Designing a minibinder against Woronin body major protein

The target is Woronin body major protein from Sordariomycetes.

Target sequence: MGYYDDDAHGHVEADAAPRATTGTGTGSASQTVTIPCHHIRLGDILILQGRPCQVIRISTSAATGQHRYLGVDLFTKQLHEESSFVSNPAPSVVVQTMLGPVFKQYRVLDMQDGSIVAMTETGDVKQNLPVIDQSSLWNRLQKAFESGRGSVRVLVVSDHGREMAVDMKVVHGSRL

Starting binder: QSRRRLEAIAFVQDDNGEWEPKGSFVFYEGPDPEARRAMERFKRRIREKYESQGHEVYFYVDN

The predicted pose of the binder on its target:
């Protein structure tokens, strides 16, 4: 999986560097990943019109053959839609992709009142981290956390200082 | 080609910020201007019903 930037050069398909990952402002463009359209399902998180959105509808344009995605902005709750990006890496190969966010992973320390307390990779503690409410994620998190087995982590999307847990994983073995 | 099916879905946002489909309109794309006028009448009816109540409306054309 890598970034694809067809606006700049149109020739890099794998592991393309994000546009603005290290500026002094740190609030510049968020890193994104390129996702093949055949991997995208309802409920997935994509970047649509520059916004992190949960996909609620997938269609294909009969006029262009491009896949189209409608999603709900995780933070503003507005709808956004965008068509796939199309490339031809070989003469008879058409690839359709979308952009998705790069998730941060935080370790769950506690859960209560519909939110979580989590620790970043640098040891900072986040209080009152919201969990996406358009899935069964809260129940799955709670079950995994109460089991006491493994380290429960959340996948987090950030937008201008706001954060939301949108998925989870359990890491087994040592203290992870 | 004059029979390409299109569906306009009206999504309406409730007080909790959730979007629900509240209506749809199926039409066939082609040179018929009446199809475009019917689509605009559908959109106007949905807006008049829901925007008057303070709800946001979004139309998605599935084509």

All the structures here were computed rather than measured, so read every effect on binding as a prediction.

Round 1. The first swap was Y58->I, in the binder's third strand, where tyrosine lay against the target's L70, L79 and E81 and hydrogen-bonded to E81. Predicted affinity was about unchanged, and the starting design remained the reference. The binder adopted a different pose, with I58 touching the target's V72 and L79. Isoleucine cannot make the hydrogen bond, but another way of covering the hydrophobic surface may have compensated.

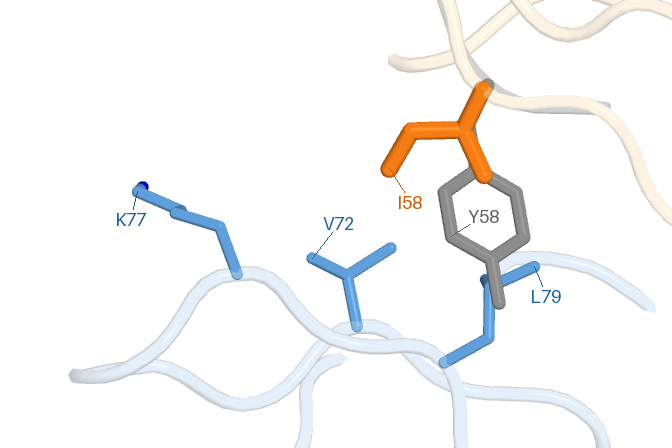
Y58->I near the target's V72, K77 and L79, with the old binder overlaid on the new pose (old side chain gray, new orange, target residues blue). Here and below, any dashes link polar atoms that lie close in one sampled model; the discussion ignores those that don't recur across predictions.

Round 2. Y60->E replaced a third-strand ring that contacted the target's R57, R68, L70 and E81 and hydrogen-bonded to its S59. The variant scored far below the reference, and its placement on the target was uncertain. Glutamate might seem a good partner for the arginines, but it probably sacrificed the ring's broad contact while bringing negative charge near L70 and E81.

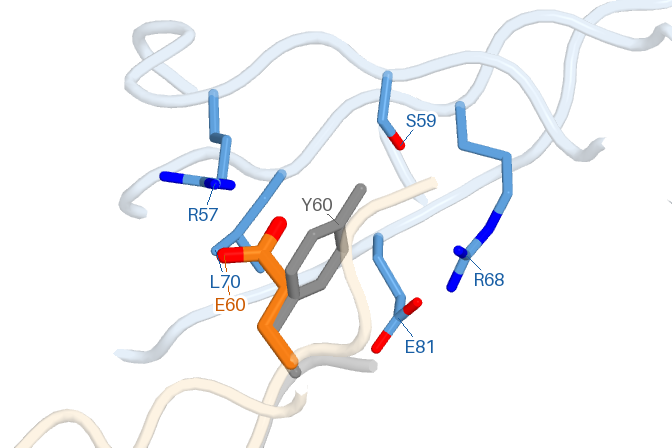
Y60->E overlaid on the earlier pose, with the target's R57, S59, R68, L70 and E81.

Round 3. E7->D shortened a first-strand residue that had no consistent contact with the target. Predicted affinity decreased, and no reliable binding arrangement emerged. The contacts do not explain this, although aspartate generally suits strands less well than glutamate.

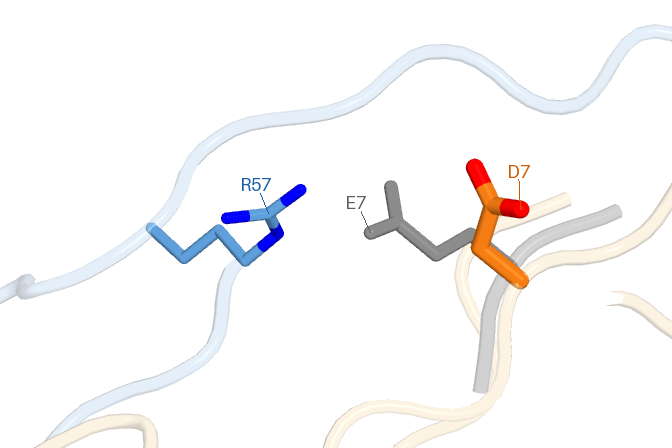
E7->D beside the target's R57.

Round 4. Y58->W and D62->E were made together in the third strand. Y58 had contacted the target's L70, L79 and E81, while D62 had formed a salt bridge with its R57 and a hydrogen bond with S59. The pair was predicted to impair binding and was dropped. The complex could not be modelled with confidence, and this round alone could not say which swap was responsible.

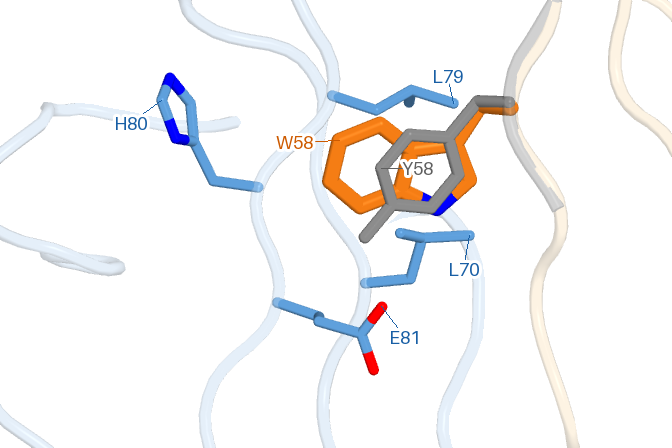
Y58->W overlaid on the earlier pose, with the target's L70, L79, H80 and E81.

Round 5. D62->E was tried alone, lengthening the acid that paired with the target's R57 and S59. Predicted affinity increased, and this design became the reference. In a shifted pose, E62 kept the salt bridge and rested against S59 instead of hydrogen-bonding to it. The extra reach may have let the charges pair more comfortably. In hindsight, the loss in round 4 probably came from the bulky tryptophan, or from the combination.

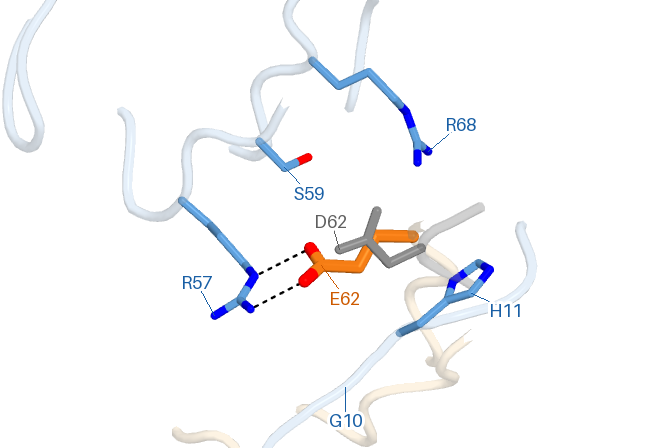
D62->E with the target's G10, H11, R57, S59 and R68, the old binder overlaid on the new pose.

Round 6. A8->V in the first strand came with G17->Y in the second. Neither old residue had a persistent target contact. The variant scored above the reference, and both swaps were carried forward. The pose shifted, and Y17 lay against the target's K77, while V8 made no regular contact. A ring can cover the hydrocarbon part of a lysine, and valine favors strands, so either swap or both could have contributed.

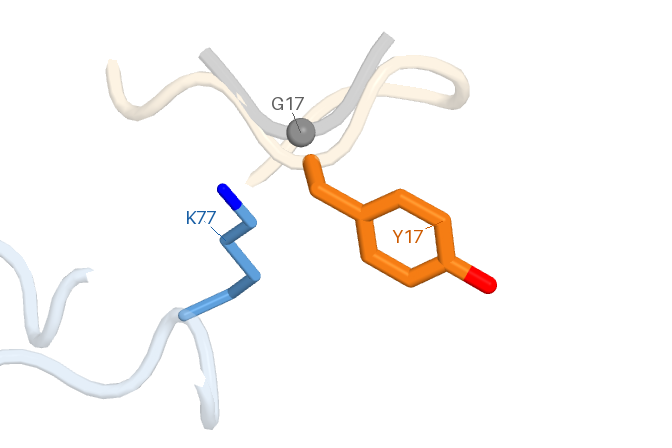
G17->Y next to the target's K77.

Round 7. The swaps were Q13->N and N63->Y. Q13, in the first strand, had hydrogen-bonded to the backbone of the target's K77, and the terminal N63 had shared a backbone hydrogen bond with its A62. Predicted affinity was lower, so neither was kept. N13 lost its contact, plausibly because it was too short, and Y63 only grazed the target's T60, S61, A62 and R68. A hydrogen bond gained between the binder's E62 and the target's S59 evidently did not make up the difference.

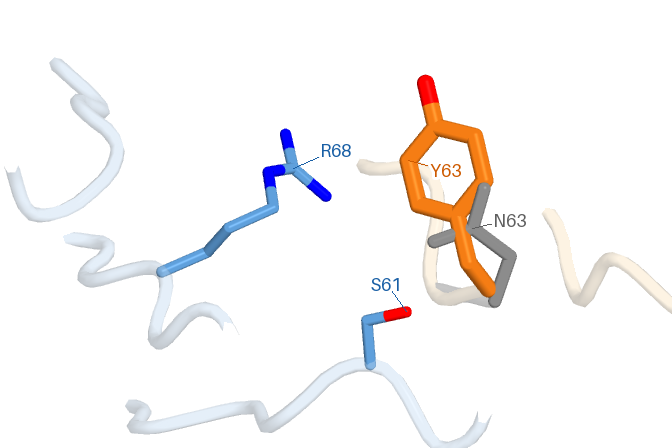
N63->Y near the target's S61 and R68.

Round 8. H55->R changed a loop residue with no lasting target contact, and Y60->F removed the hydroxyl that had bonded to the target's S59. Together they were predicted to improve binding, giving a new reference. F60 retained the ring contacts with the target's R57, R68, L70 and E81 and also touched S59, while R55 stayed unengaged. The pose shifted, and the binder's N63 lost its backbone bond to the target's A62. The ring seemed to matter more than its hydroxyl, though the gain could not be assigned to either swap.

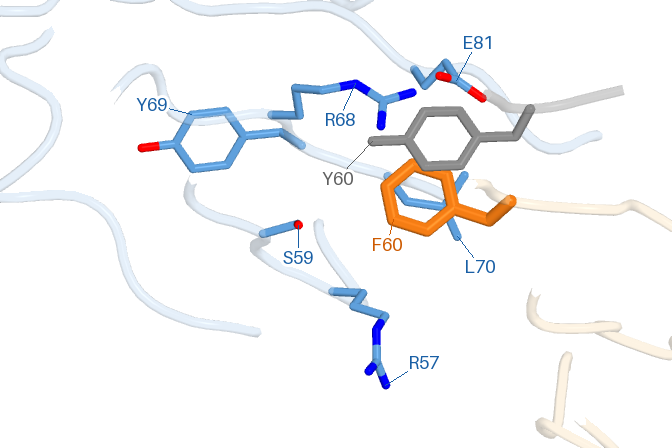
Y60->F among the target's R57, S59, R68, Y69, L70 and E81.

Round 9. F11->Y was combined with E62->D. F11, in the first strand, had nestled against the target's I56, R57, L70 and L79, and E62 had paired with R57 and touched S59. This design scored below the reference. In the shifted pose, Y11 kept the hydrophobic contacts but lost R57, while D62 held the salt bridge and hydrogen-bonded to S59. Undoing the round 5 swap could account for the decline, so the effect of the new hydroxyl remained unclear.

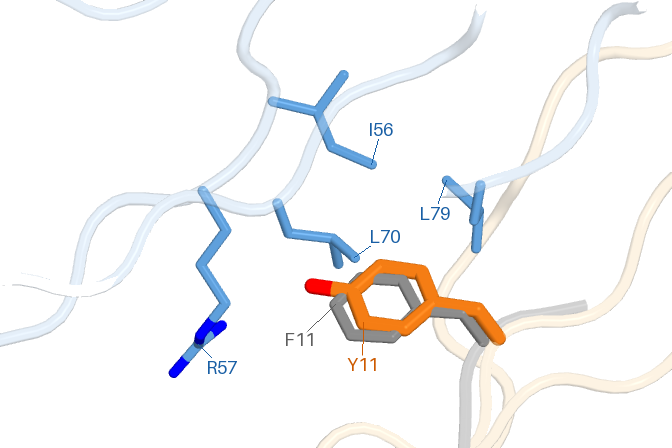
F11->Y with the target's I56, R57, L70 and L79.

Round 10. Q13->K and W19->Y altered the residues that hydrogen-bonded to the backbone of the target's K77. W19, in the second strand, had also covered the target's V72 and L79. Predicted affinity decreased sharply, and the binder could not be placed reliably. Lysine may have been repelled by K77, and tyrosine may have failed to reproduce the indole's combination of surface and hydrogen-bond geometry. Their effects could not be separated.

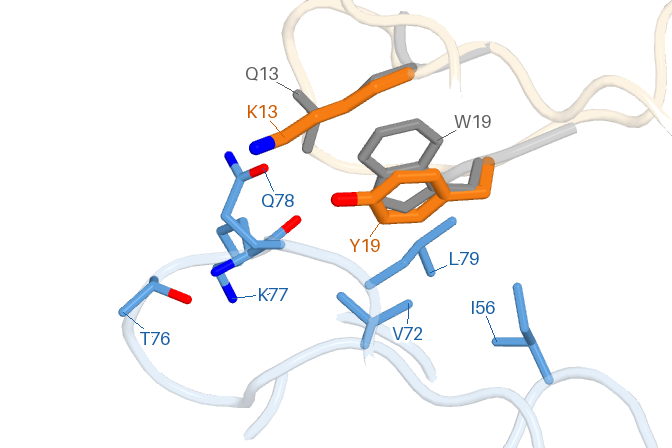
W19->Y and Q13->K overlaid on the earlier pose, with the target's I56, V72, T76, K77, Q78 and L79.

Round 11. Y58->F and F60->Y moved a hydroxyl from one ring to the other. Y58 had touched the target's L70 and L79 and hydrogen-bonded to E81, while F60 had contacted R57, S59, R68, L70 and E81. The variant scored far below the reference. F58 kept the leucines but lost the E81 bond, Y60 regained its bond to S59, and the binder's F11 lost the target's I56 and R57. The hydroxyl seemed better placed at 58, although isoleucine had managed without one in a different pose in round 1.

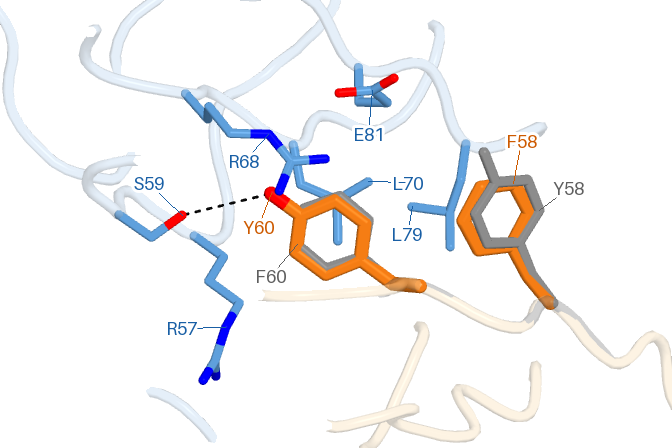
F60->Y and Y58->F with the target's R57, S59, R68, L70, L79 and E81, the old binder overlaid on the new pose.

Round 12. I46->T changed a helix residue that had no regular contact with the target. It was predicted to be harmless but offered no clear gain, so the reference stood. T46 likewise stayed out of the interface, which probably explains the tolerance. The pose shifted and the binder's N63 recovered its backbone bond to the target's A62, with no apparent benefit.

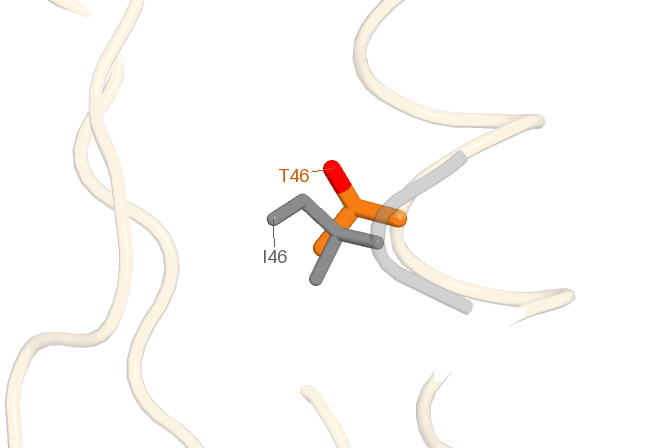
I46->T, with no target residue close enough to draw.

Round 13. E18->P replaced a second-strand residue that touched the target's Q134, and F60->I replaced the ring lying among its R57, S59, R68, L70 and E81. Predicted affinity was lower. P18 only brushed Q134, and I60 reached just L70 and E81. The binder's Y58 gained contact with E81 but lost L70, Y17 left the target's K77, and V61 lost its backbone hydrogen bond to R68. Isoleucine probably could not span the ring's site, and proline may also have distorted the strand.

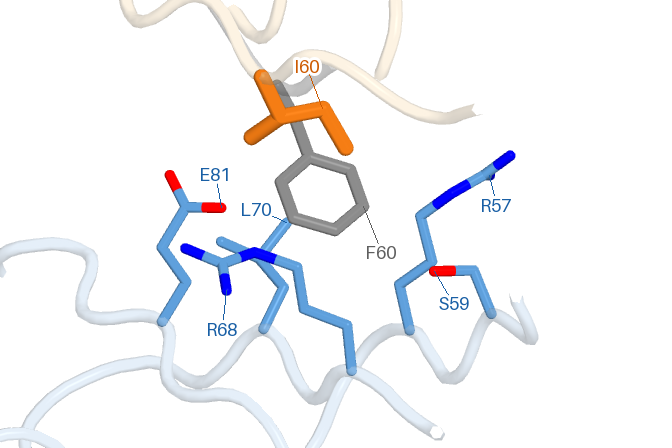
F60->I with the target's R57, S59, R68, L70 and E81.

Round 14. Y58->H was paired with E62->D. Tyrosine had contacted the target's L70, L79 and E81, and glutamate its R57 and S59. The combination was predicted to impair binding severely. H58 preserved the leucine contacts and the E81 hydrogen bond, but D62 bonded to S59 without the R57 salt bridge. The binder's F60 lost the target's R68, while N63 gained hydrogen bonds to S59. The missing salt bridge was a plausible cause, and a smaller, more polar ring may also have suited the leucines less well.

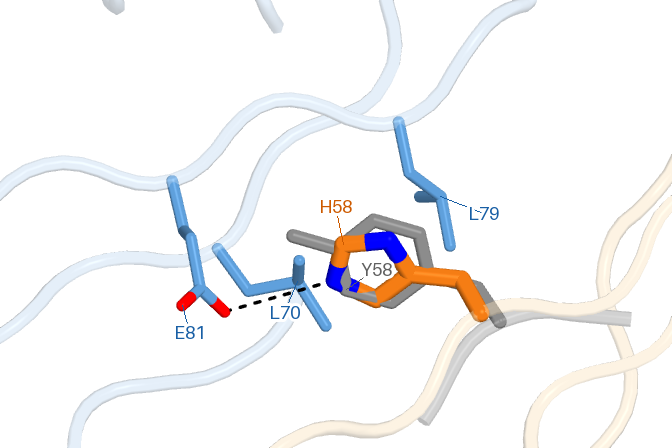
Y58->H beside the target's L70, L79 and E81.

Round 15. D14->L removed a charge from a first-strand position with no stable target contact. The variant scored about level with the reference and was not adopted. The pose shifted, but leucine found no partner either, so the added hydrophobic surface presumably had nothing to contribute.

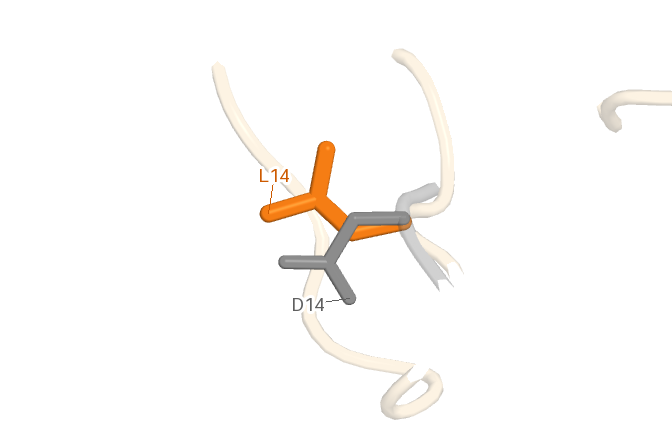
D14->L, with no target residue near enough to show.

Round 16. M39->Y changed a helix residue without consistent target contacts, alongside E62->D at the acid that met the target's R57 and S59. Predicted affinity decreased. Y39 stayed off the target, and D62 kept the salt bridge and hydrogen-bonded to S59. As the pose shifted, the binder's N63 also bonded to S59, but F11 lost R57. Every variant that restored aspartate had now fallen short, consistent with round 5, though each carried another swap too.

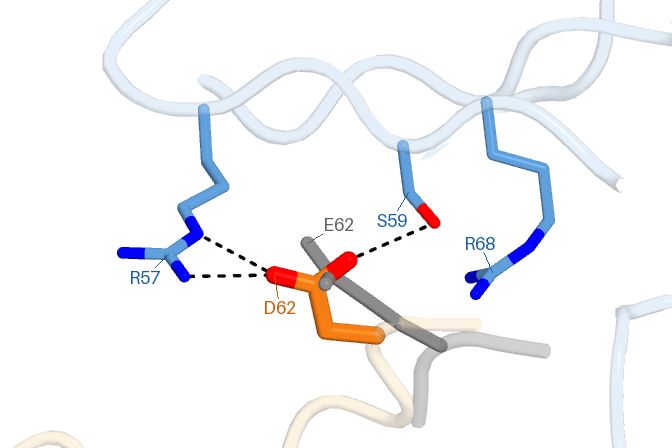
E62->D with the target's R57, S59 and R68.

Round 17. I9->L changed a first-strand residue that only skimmed the target's R57, and F60->R replaced the ring that contacted its R57, S59, R68, L70 and E81. The variant scored far below the reference, with no dependable placement on the target. A positive charge between R57 and R68 was the likelier problem, though leucine was not tested alone.

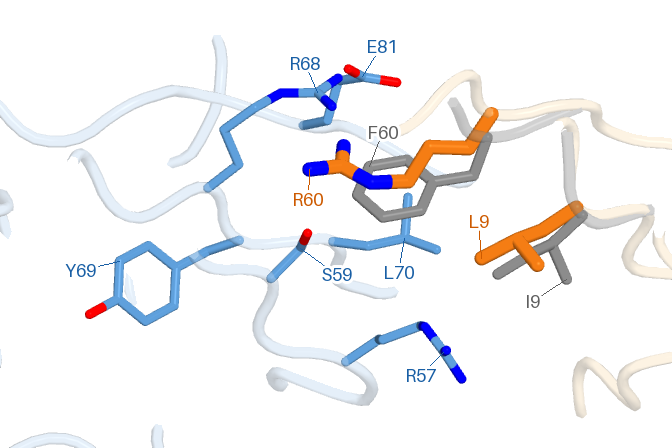
F60->R and I9->L overlaid on the earlier pose, with the target's R57, S59, R68, Y69, L70 and E81.

The best design overall was the one from round 8, carrying A8->V, G17->Y, H55->R, Y60->F and D62->E. Its predicted affinity was far higher than that of the starting binder, and its interface was modelled with confidence.

Final binder: QSRRRLEVIAFVQDDNYEWEPKGSFVFYEGPDPEARRAMERFKRRIREKYESQGREVYFFVEN

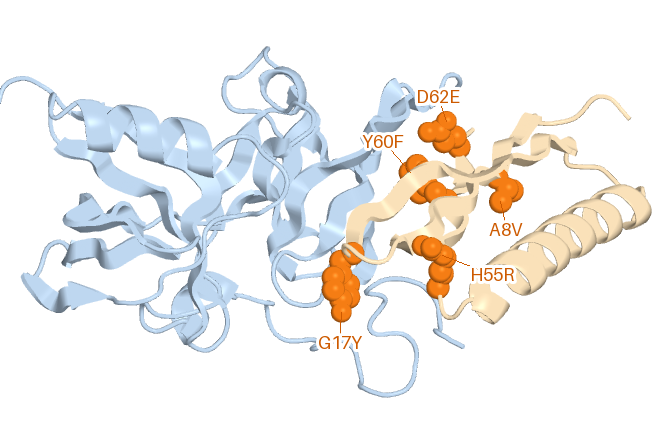
The final complex, with the target pale blue, the binder pale orange and the side chains changed from the start as orange spheres.

The predictions favored covering the target's hydrophobic strand surface (I56, L70, V72 and L79) with aromatic side chains at binder positions 11, 19, 58 and 60. Position 60 was best served by a flat, uncharged ring, with phenylalanine in the best design. At 58, none of the alternatives beat tyrosine, which touched the leucines and bonded to the target's E81. Around that core, the models favored glutamate at 62 to pair with the target's R57, and Q13 and W19 to hydrogen-bond to the backbone of its K77. The binder's Y17 against K77, E18 against Q134 and V61 backbone bond to R68 completed the interface.

The predictions argued against a charge at 60, a shorter acid at 7 or 62 and, less certainly because other swaps came along, isoleucine at 60, other rings at 58 and replacements for Q13 or W19. Extra hydrogen bonds to the target's S59 did not signal a better design, and the swaps at binder positions 14 and 46, away from the interface, made little predicted difference.